User: Which surface of the proteic killer suppression protein from Bacteroidota does this antibody Fv cover?

Target: MNIEFENAALEELYTNGATQDHQYKRLPKDIIKRYIKVVNYIKGVRRLEDLFLIKSLHYEKKKGDLNGVDAVWINDQYRLFFYSSPDETGIIVNALLFEISKHYE

Starting design: VH: EVQLVQSGAEVKKPGESLKISCKGSGYSFTHYFIGWVRQMPGKGLEWMGIINPNDFYKRYSPSFQGQVTISADKSITTAYLQWSSLKASDTAMYYCARVALSYGFSMAYWGQGTLVTVSS VL: DIVMTQTPLSSPVTLGQPASISCRSSQSLLNDSGNNLLSWLQQRPGQPPRLLIYKASIRVSGVPDRFSGSGAGTDFTLKISRVEAEDVGVYYCMQTLQYPHTFGGGTKVEIK

Backbone model:
């Protein structure tokens, strides 16, 4: 899929393995490594529904807030949220990454 | 620096059409939704709707559905709010704002506002 | 639609004293990720609104630390620990849990 980053911090984490942004500068190093791996999995699939084939991602479309928000696992405690969208052919191939969040049970 | 620059004030008559603009600069235009907010003279803020300039996804408040058209042109990093036939009750200040998903869809950056006056 | 109710309507405050603004929603603003999707905005006289707080308690960069947000579920509070002359204006809460997004009616903070 085509990957975009909503903010510089998420891009810095992916590109450099670190960021000075106070929201993410305290992320554990093993979580950052898993985040990079997860982004590479998303980048490596052709379209959104292919994420179901990568069971370790636990891909789901979230309910309870604005429709169109997607989630994958970084691990059992952390989630990566993104917004998925179609290209001109109607196939959902774009992922706008916007948040790493700690999950409650 | 992030800026949203809106088109200038408008004085119109009932029944006239109008299209006001909101030009974003200093950021990746397609990474953020644009929201529109009405403020009638001496009143509070009213959410009108939202657009994703990347995929043209949009939602209107029920109060504004069918009353206005929200659109965007990503080639010139501009969002629009449009009326086909203005009413005197459309007299208000209109704001655009940049909406961030990572901020829980909050409106972090605002345009300066466009005053629309509709009188006979 | 989620109804947002603000109290008080007007809050006259002596300079250097605290102010407290309440916002109540008609339903919980807690999402699946454990975030309360509630924002606080400030509108100074003659100016566009300015975001102060998002996700109930997170202060936007550049906002003075005398502003703090708290609360969860349906009850939220914005506090100004020591009101300054520049804090005069109207404060709005806003929910973004679901469409349509909705604002509270506003609270006017003024110096008495």

Reply: It covers a face of strands carrying F81, Y83, L96 and F98, along with loops around E6 and L66. Binder residues are marked heavy or light, all others are the target's, and numbering is sequential along each chain. All structures and binding effects here are computed rather than measured.

User: Heavy A100 in CDR-H3 only grazes E6. Can the A100V design out-bind the starting baseline?

Reply: Yes, it is predicted to, and it becomes the baseline. Valine also just grazes E6, so the contacts don't explain the gain.

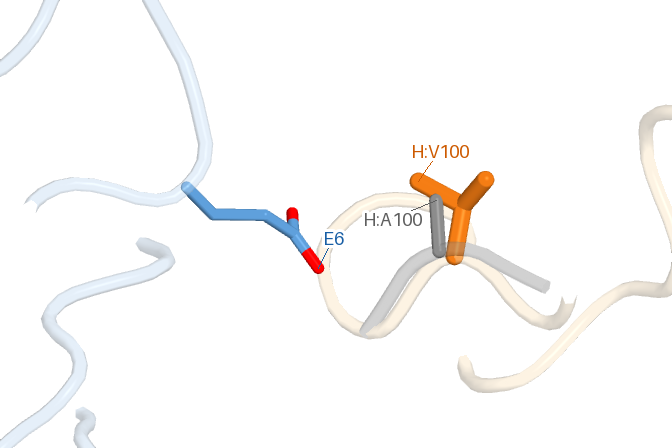
Heavy A100V beside E6, with the old side chain gray, the new one orange and target residues blue. Here and below, any dashes link polar atoms that lie close in one sampled model; the text counts only contacts that most of the models share.

User: Heavy F105 in CDR-H3 rests against L66 and V69. If we introduce F105L, should we expect improvement?

Reply: No, expect no meaningful change. The pose shifts and leucine meets D65 and L66, so a smaller hydrophobic group seems adequate here. The baseline stays.

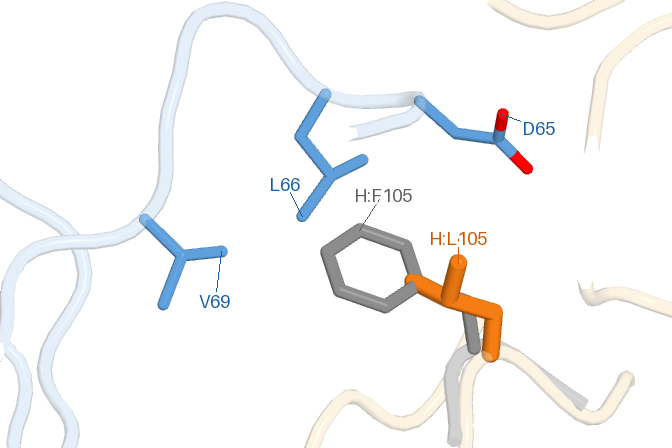
Heavy F105L with D65, L66 and V69.

User: Heavy L101 in CDR-H3 lies against Y83 and F98, its backbone hydrogen-bonded to E6. Light L97 in CDR-L3 skims G64, D65 and L66. Any binding benefit from heavy L101Y with light L97I?

Reply: None. The pair is a predicted liability and is dropped. Tyrosine keeps leucine's partners and adds L96, while isoleucine skims only D65. The pose shifts, and heavy H31 loses its packing against E4 and L96. The larger ring may displace it, but neither replacement is tested alone.

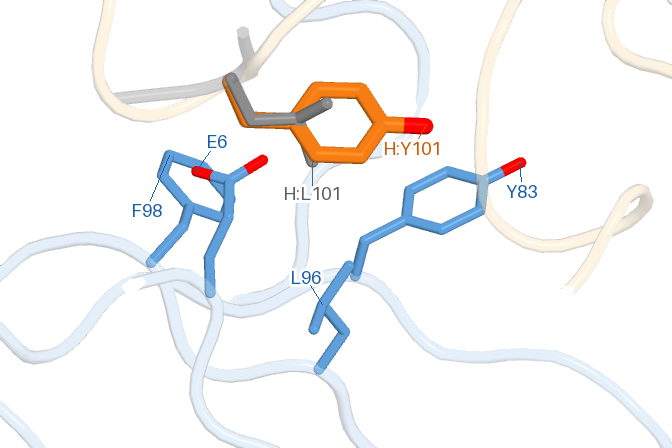
Heavy L101Y with E6, Y83, L96 and F98.

User: Back at heavy L101, next to E6, Y83 and F98, is the binder improved by L101R?

Reply: It appears not; predicted binding is about the same, so leucine stays. Arginine keeps those contacts, adding a salt bridge to E6 and a hydrogen bond to the G68 backbone. Heavy H31 loses its hold on E4 in the altered pose, which may offset these gains.

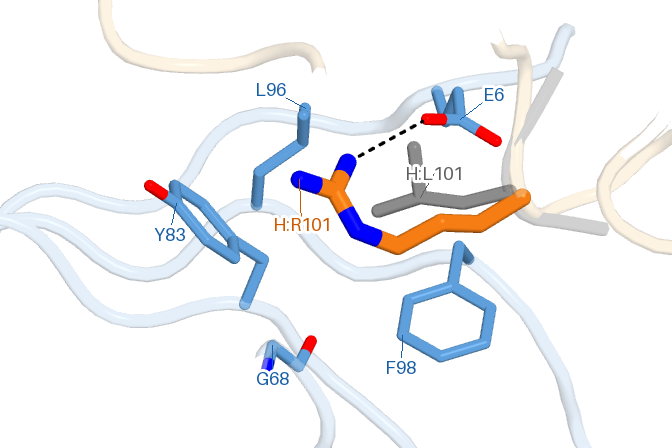
Heavy L101R with E6, G68, Y83 and F98.

User: Light S33 in CDR-L1 sits against F81. How should S33N rank against the baseline?

Reply: Level with it in the predictions, so serine remains. Asparagine meets the same ring, and its amide apparently adds nothing useful.

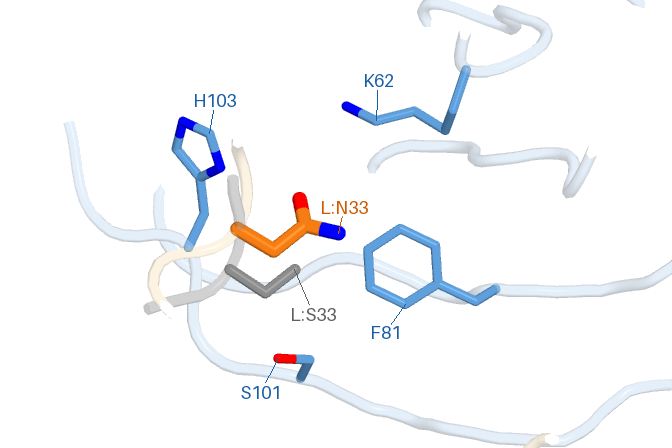
Light S33N with K62, F81, S101 and H103.

User: Heavy S102 in CDR-H3 touches F98 and hydrogen-bonds to E6 through both backbone and side chain. Would you expect S102L to help engage the target?

Reply: No, it should hinder engagement severely, and it is rejected. No reliable pose emerges, so the new contacts are unknown. Leucine lacks the hydroxyl that bonds to E6 and may also be too bulky.

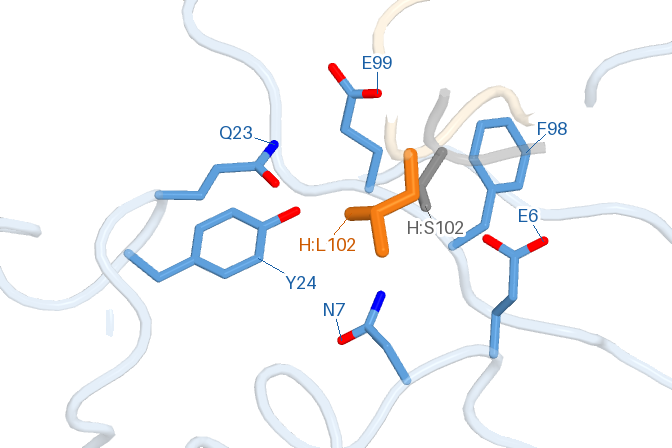
Heavy S102L with E6, N7, F98 and E99.

User: Light T96 in CDR-L3 brushes L66. Can the T96E design out-bind the baseline?

Reply: No, the prediction is a tie, and threonine stays. Glutamate hydrogen-bonds to N67 through its backbone, which suggests its charge goes unused. Heavy N54 meanwhile loses a hydrogen bond to S85.

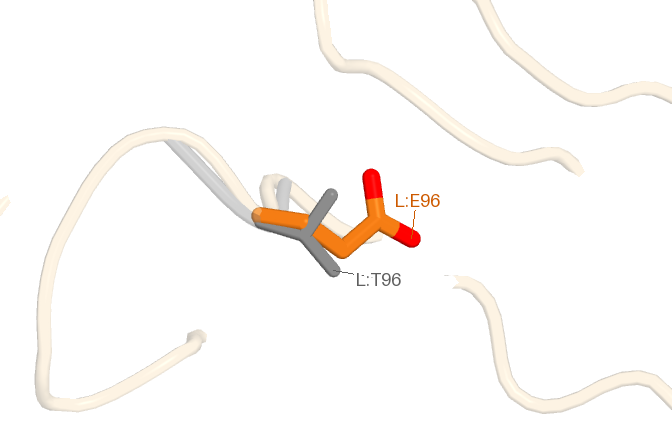
Light T96E, with no target residue close enough to draw.

User: Heavy N52 in CDR-H2 hardly reaches Y83, and light S33 contacts F81. If we introduce heavy N52Y and light S33H, should the binder improve?

Reply: No, expect much the same binding. Tyrosine settles against Y83 and S85, and histidine keeps the F81 contact. Extra packing here apparently isn't enough, and neither replacement is kept.

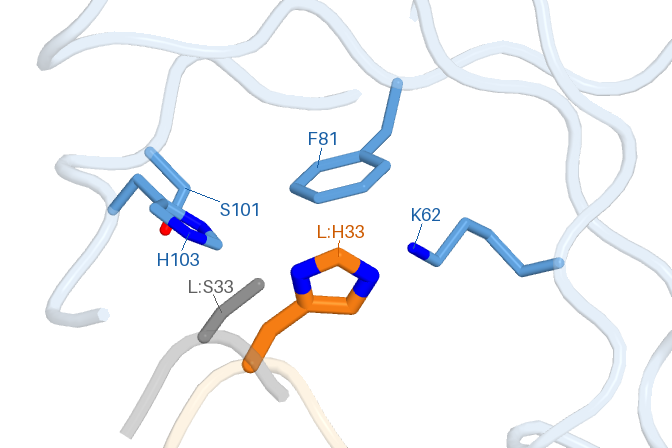
Light S33H with K62, F81, S101 and H103.

User: Heavy F33 in CDR-H1 presses against Y83. Any binding benefit from F33Y?

Reply: None. It is a large predicted liability, so phenylalanine stays. There is no trustworthy pose to inspect, but tyrosine adds only a hydroxyl, which may lack room or be buried without a partner.

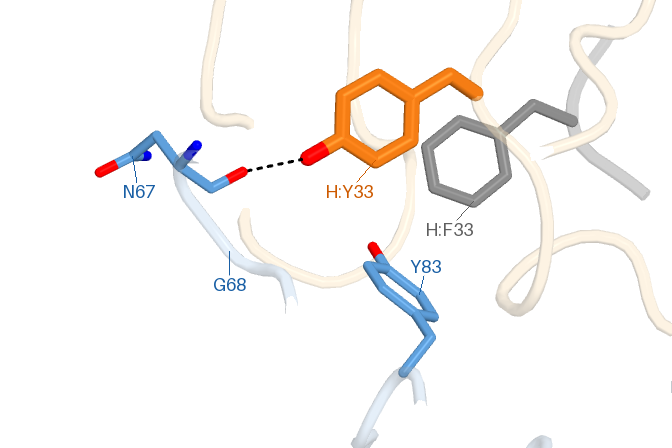
Heavy F33Y with N67, G68 and Y83.

User: Heavy S102 still bonds to E6 and touches F98. Is the binder improved by S102I?

Reply: It appears not; predicted binding worsens sharply, and the design is set aside without a dependable pose. As with leucine, the likely trouble is nonpolar bulk where a small hydroxyl meets a carboxylate.

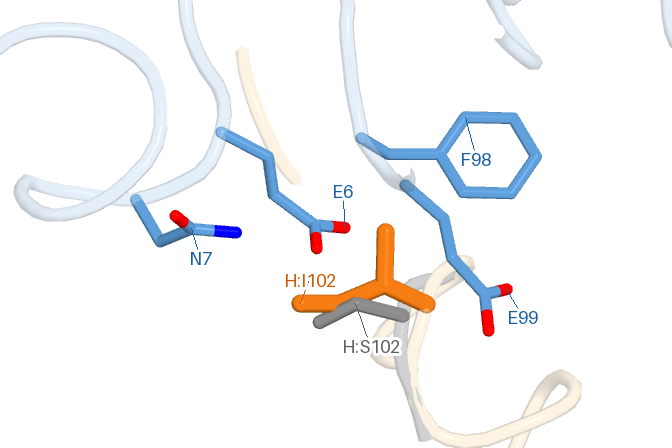
Heavy S102I laid onto the baseline's pose, with E6, N7, F98 and E99.

User: Heavy L101 and S102 both contact E6 and F98, and the leucine also meets Y83. How should heavy L101S with S102M rank?

Reply: Far below the baseline in predicted binding, so neither carries forward. The pose is too uncertain to read. Losing serine's hydroxyl fits the earlier results at heavy 102, though losing leucine's packing could contribute too.

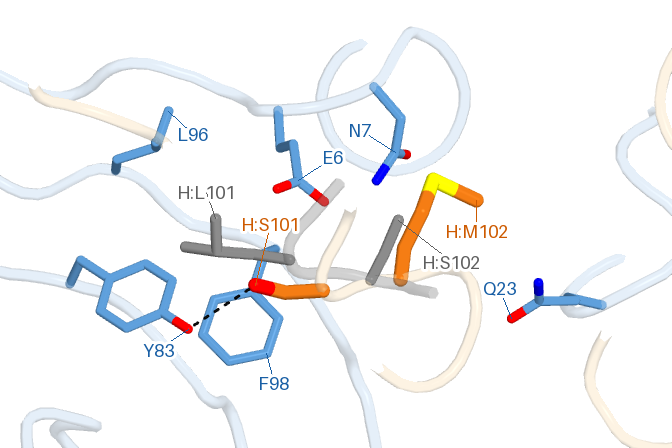
Heavy L101S and S102M with E6, Y83, L96 and F98.

User: Heavy H31 in CDR-H1 lies against E4 and L96, hydrogen-bonding to E4 and the F5 backbone. Would you expect H31F to help?

Reply: Yes, it is expected to help, and this becomes the baseline. Phenylalanine gives up those hydrogen bonds but spreads across E4, N94, A95 and L96, while heavy S28 picks up a bond to E4. The ring may fit this strand surface better than histidine, though the neighbouring adjustments could also matter.

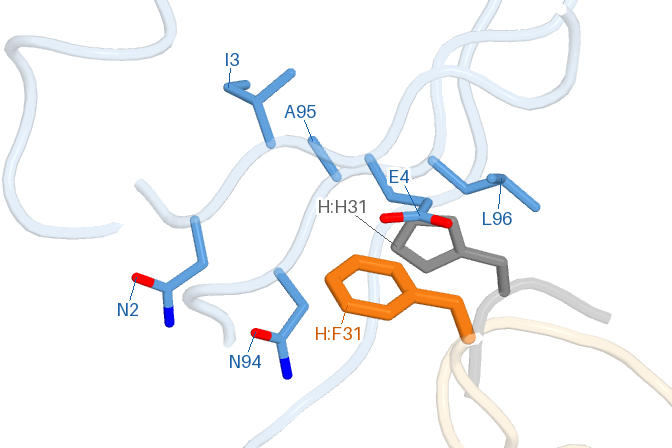
Heavy H31F with E4, N94, A95 and L96, the old binder laid onto the new pose.

User: Heavy N52 now skims Y83 and S85, and light D32 in CDR-L1 just reaches K62. Can heavy N52T with light D32W out-bind the baseline?

Reply: Yes, the predictions say it can, and both join the baseline. In a shifted pose, tryptophan lies against K62, V69 and F81, with a backbone hydrogen bond to H103. Threonine has no consistent target contact. A broad ring plausibly suits this largely hydrophobic patch, but no design separates the two effects.

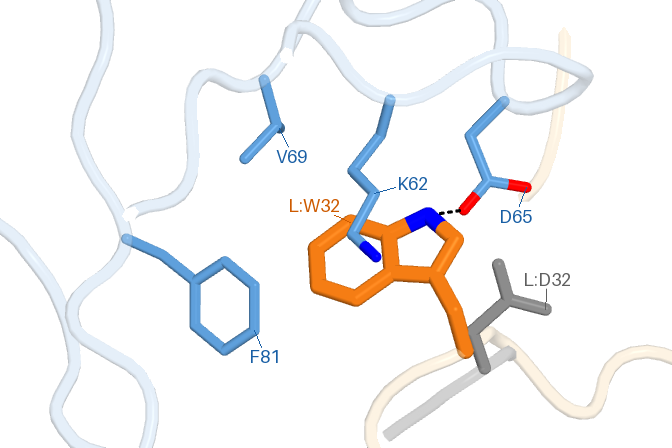
Light D32W with K62, D65, V69 and F81.

User: Heavy F31 covers E4, N94 and L96, while heavy Y57 in CDR-H2 grazes Y83. If we introduce heavy F31N and Y57Q, should we expect improvement?

Reply: No, expect no real change, so the baseline holds. Asparagine retains only L96, and glutamine hydrogen-bonds to Y83. That bond may compensate for lost packing, or the ring may be dispensable in this setting.

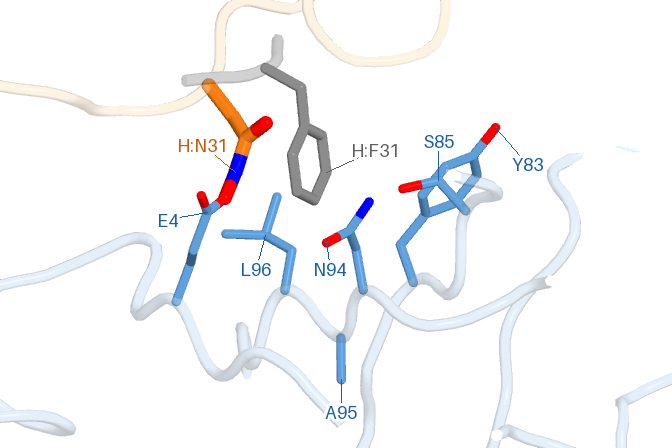
Heavy F31N with E4, N94, A95 and L96.

User: Given heavy Y57's faint contact with Y83, any binding benefit from Y57L?

Reply: No benefit and no harm is predicted, and tyrosine stays. Leucine is just as marginal against Y83, suggesting a tolerant edge position, although heavy F56 gains contact with S85.

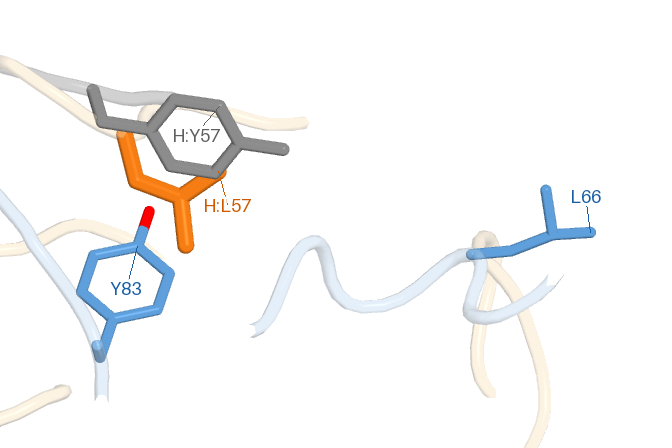
Heavy Y57L with L66 and Y83.

User: Which design ranks best overall?

Reply: The one carrying heavy H31F, N52T and A100V with light D32W, whose predicted binding is far better than the starting design's.

Its sequence: VH: EVQLVQSGAEVKKPGESLKISCKGSGYSFTFYFIGWVRQMPGKGLEWMGIITPNDFYKRYSPSFQGQVTISADKSITTAYLQWSSLKASDTAMYYCARVVLSYGFSMAYWGQGTLVTVSS VL: DIVMTQTPLSSPVTLGQPASISCRSSQSLLNWSGNNLLSWLQQRPGQPPRLLIYKASIRVSGVPDRFSGSGAGTDFTLKISRVEAEDVGVYYCMQTLQYPHTFGGGTKVEIK

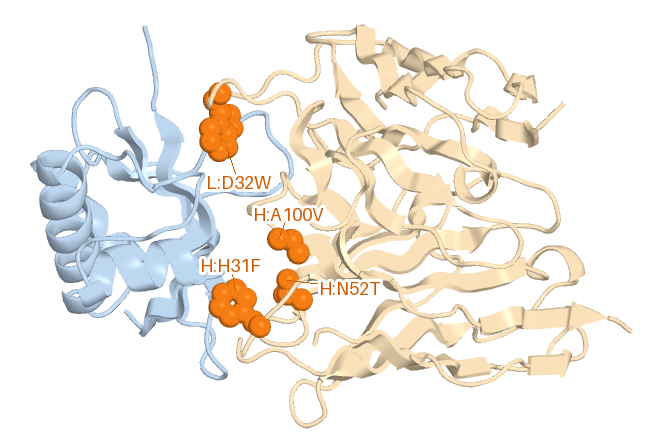
The final complex, with the target pale blue, the binder pale orange and side chains that differ from the start as orange spheres.

User: What does this target want from a binder?

Reply: The predictions favor a CDR-H3 anchored to E6 by the backbones of heavy 101 and 102, with serine's small hydroxyl at heavy 102. Leucine or arginine at heavy 101 covers Y83 and F98, and phenylalanine at heavy 33 meets Y83. Valine is preferred to alanine at heavy 100, for unclear reasons.

Around that core, they favor phenylalanine over histidine at heavy 31, and tryptophan at light 32 against V69 and F81, tested only alongside heavy T52. Polar contacts complete the modelled interface: light K55 and N35 engage E99, while light T96, Y99 and H101 hydrogen-bond to N67. Heavy 57 and 105 and light 33 and 96 tolerate the replacements tried.

The predictions argue against pairing heavy L101Y with light L97I, and most strongly against tyrosine at heavy 33 or bulky hydrophobic side chains at heavy 102.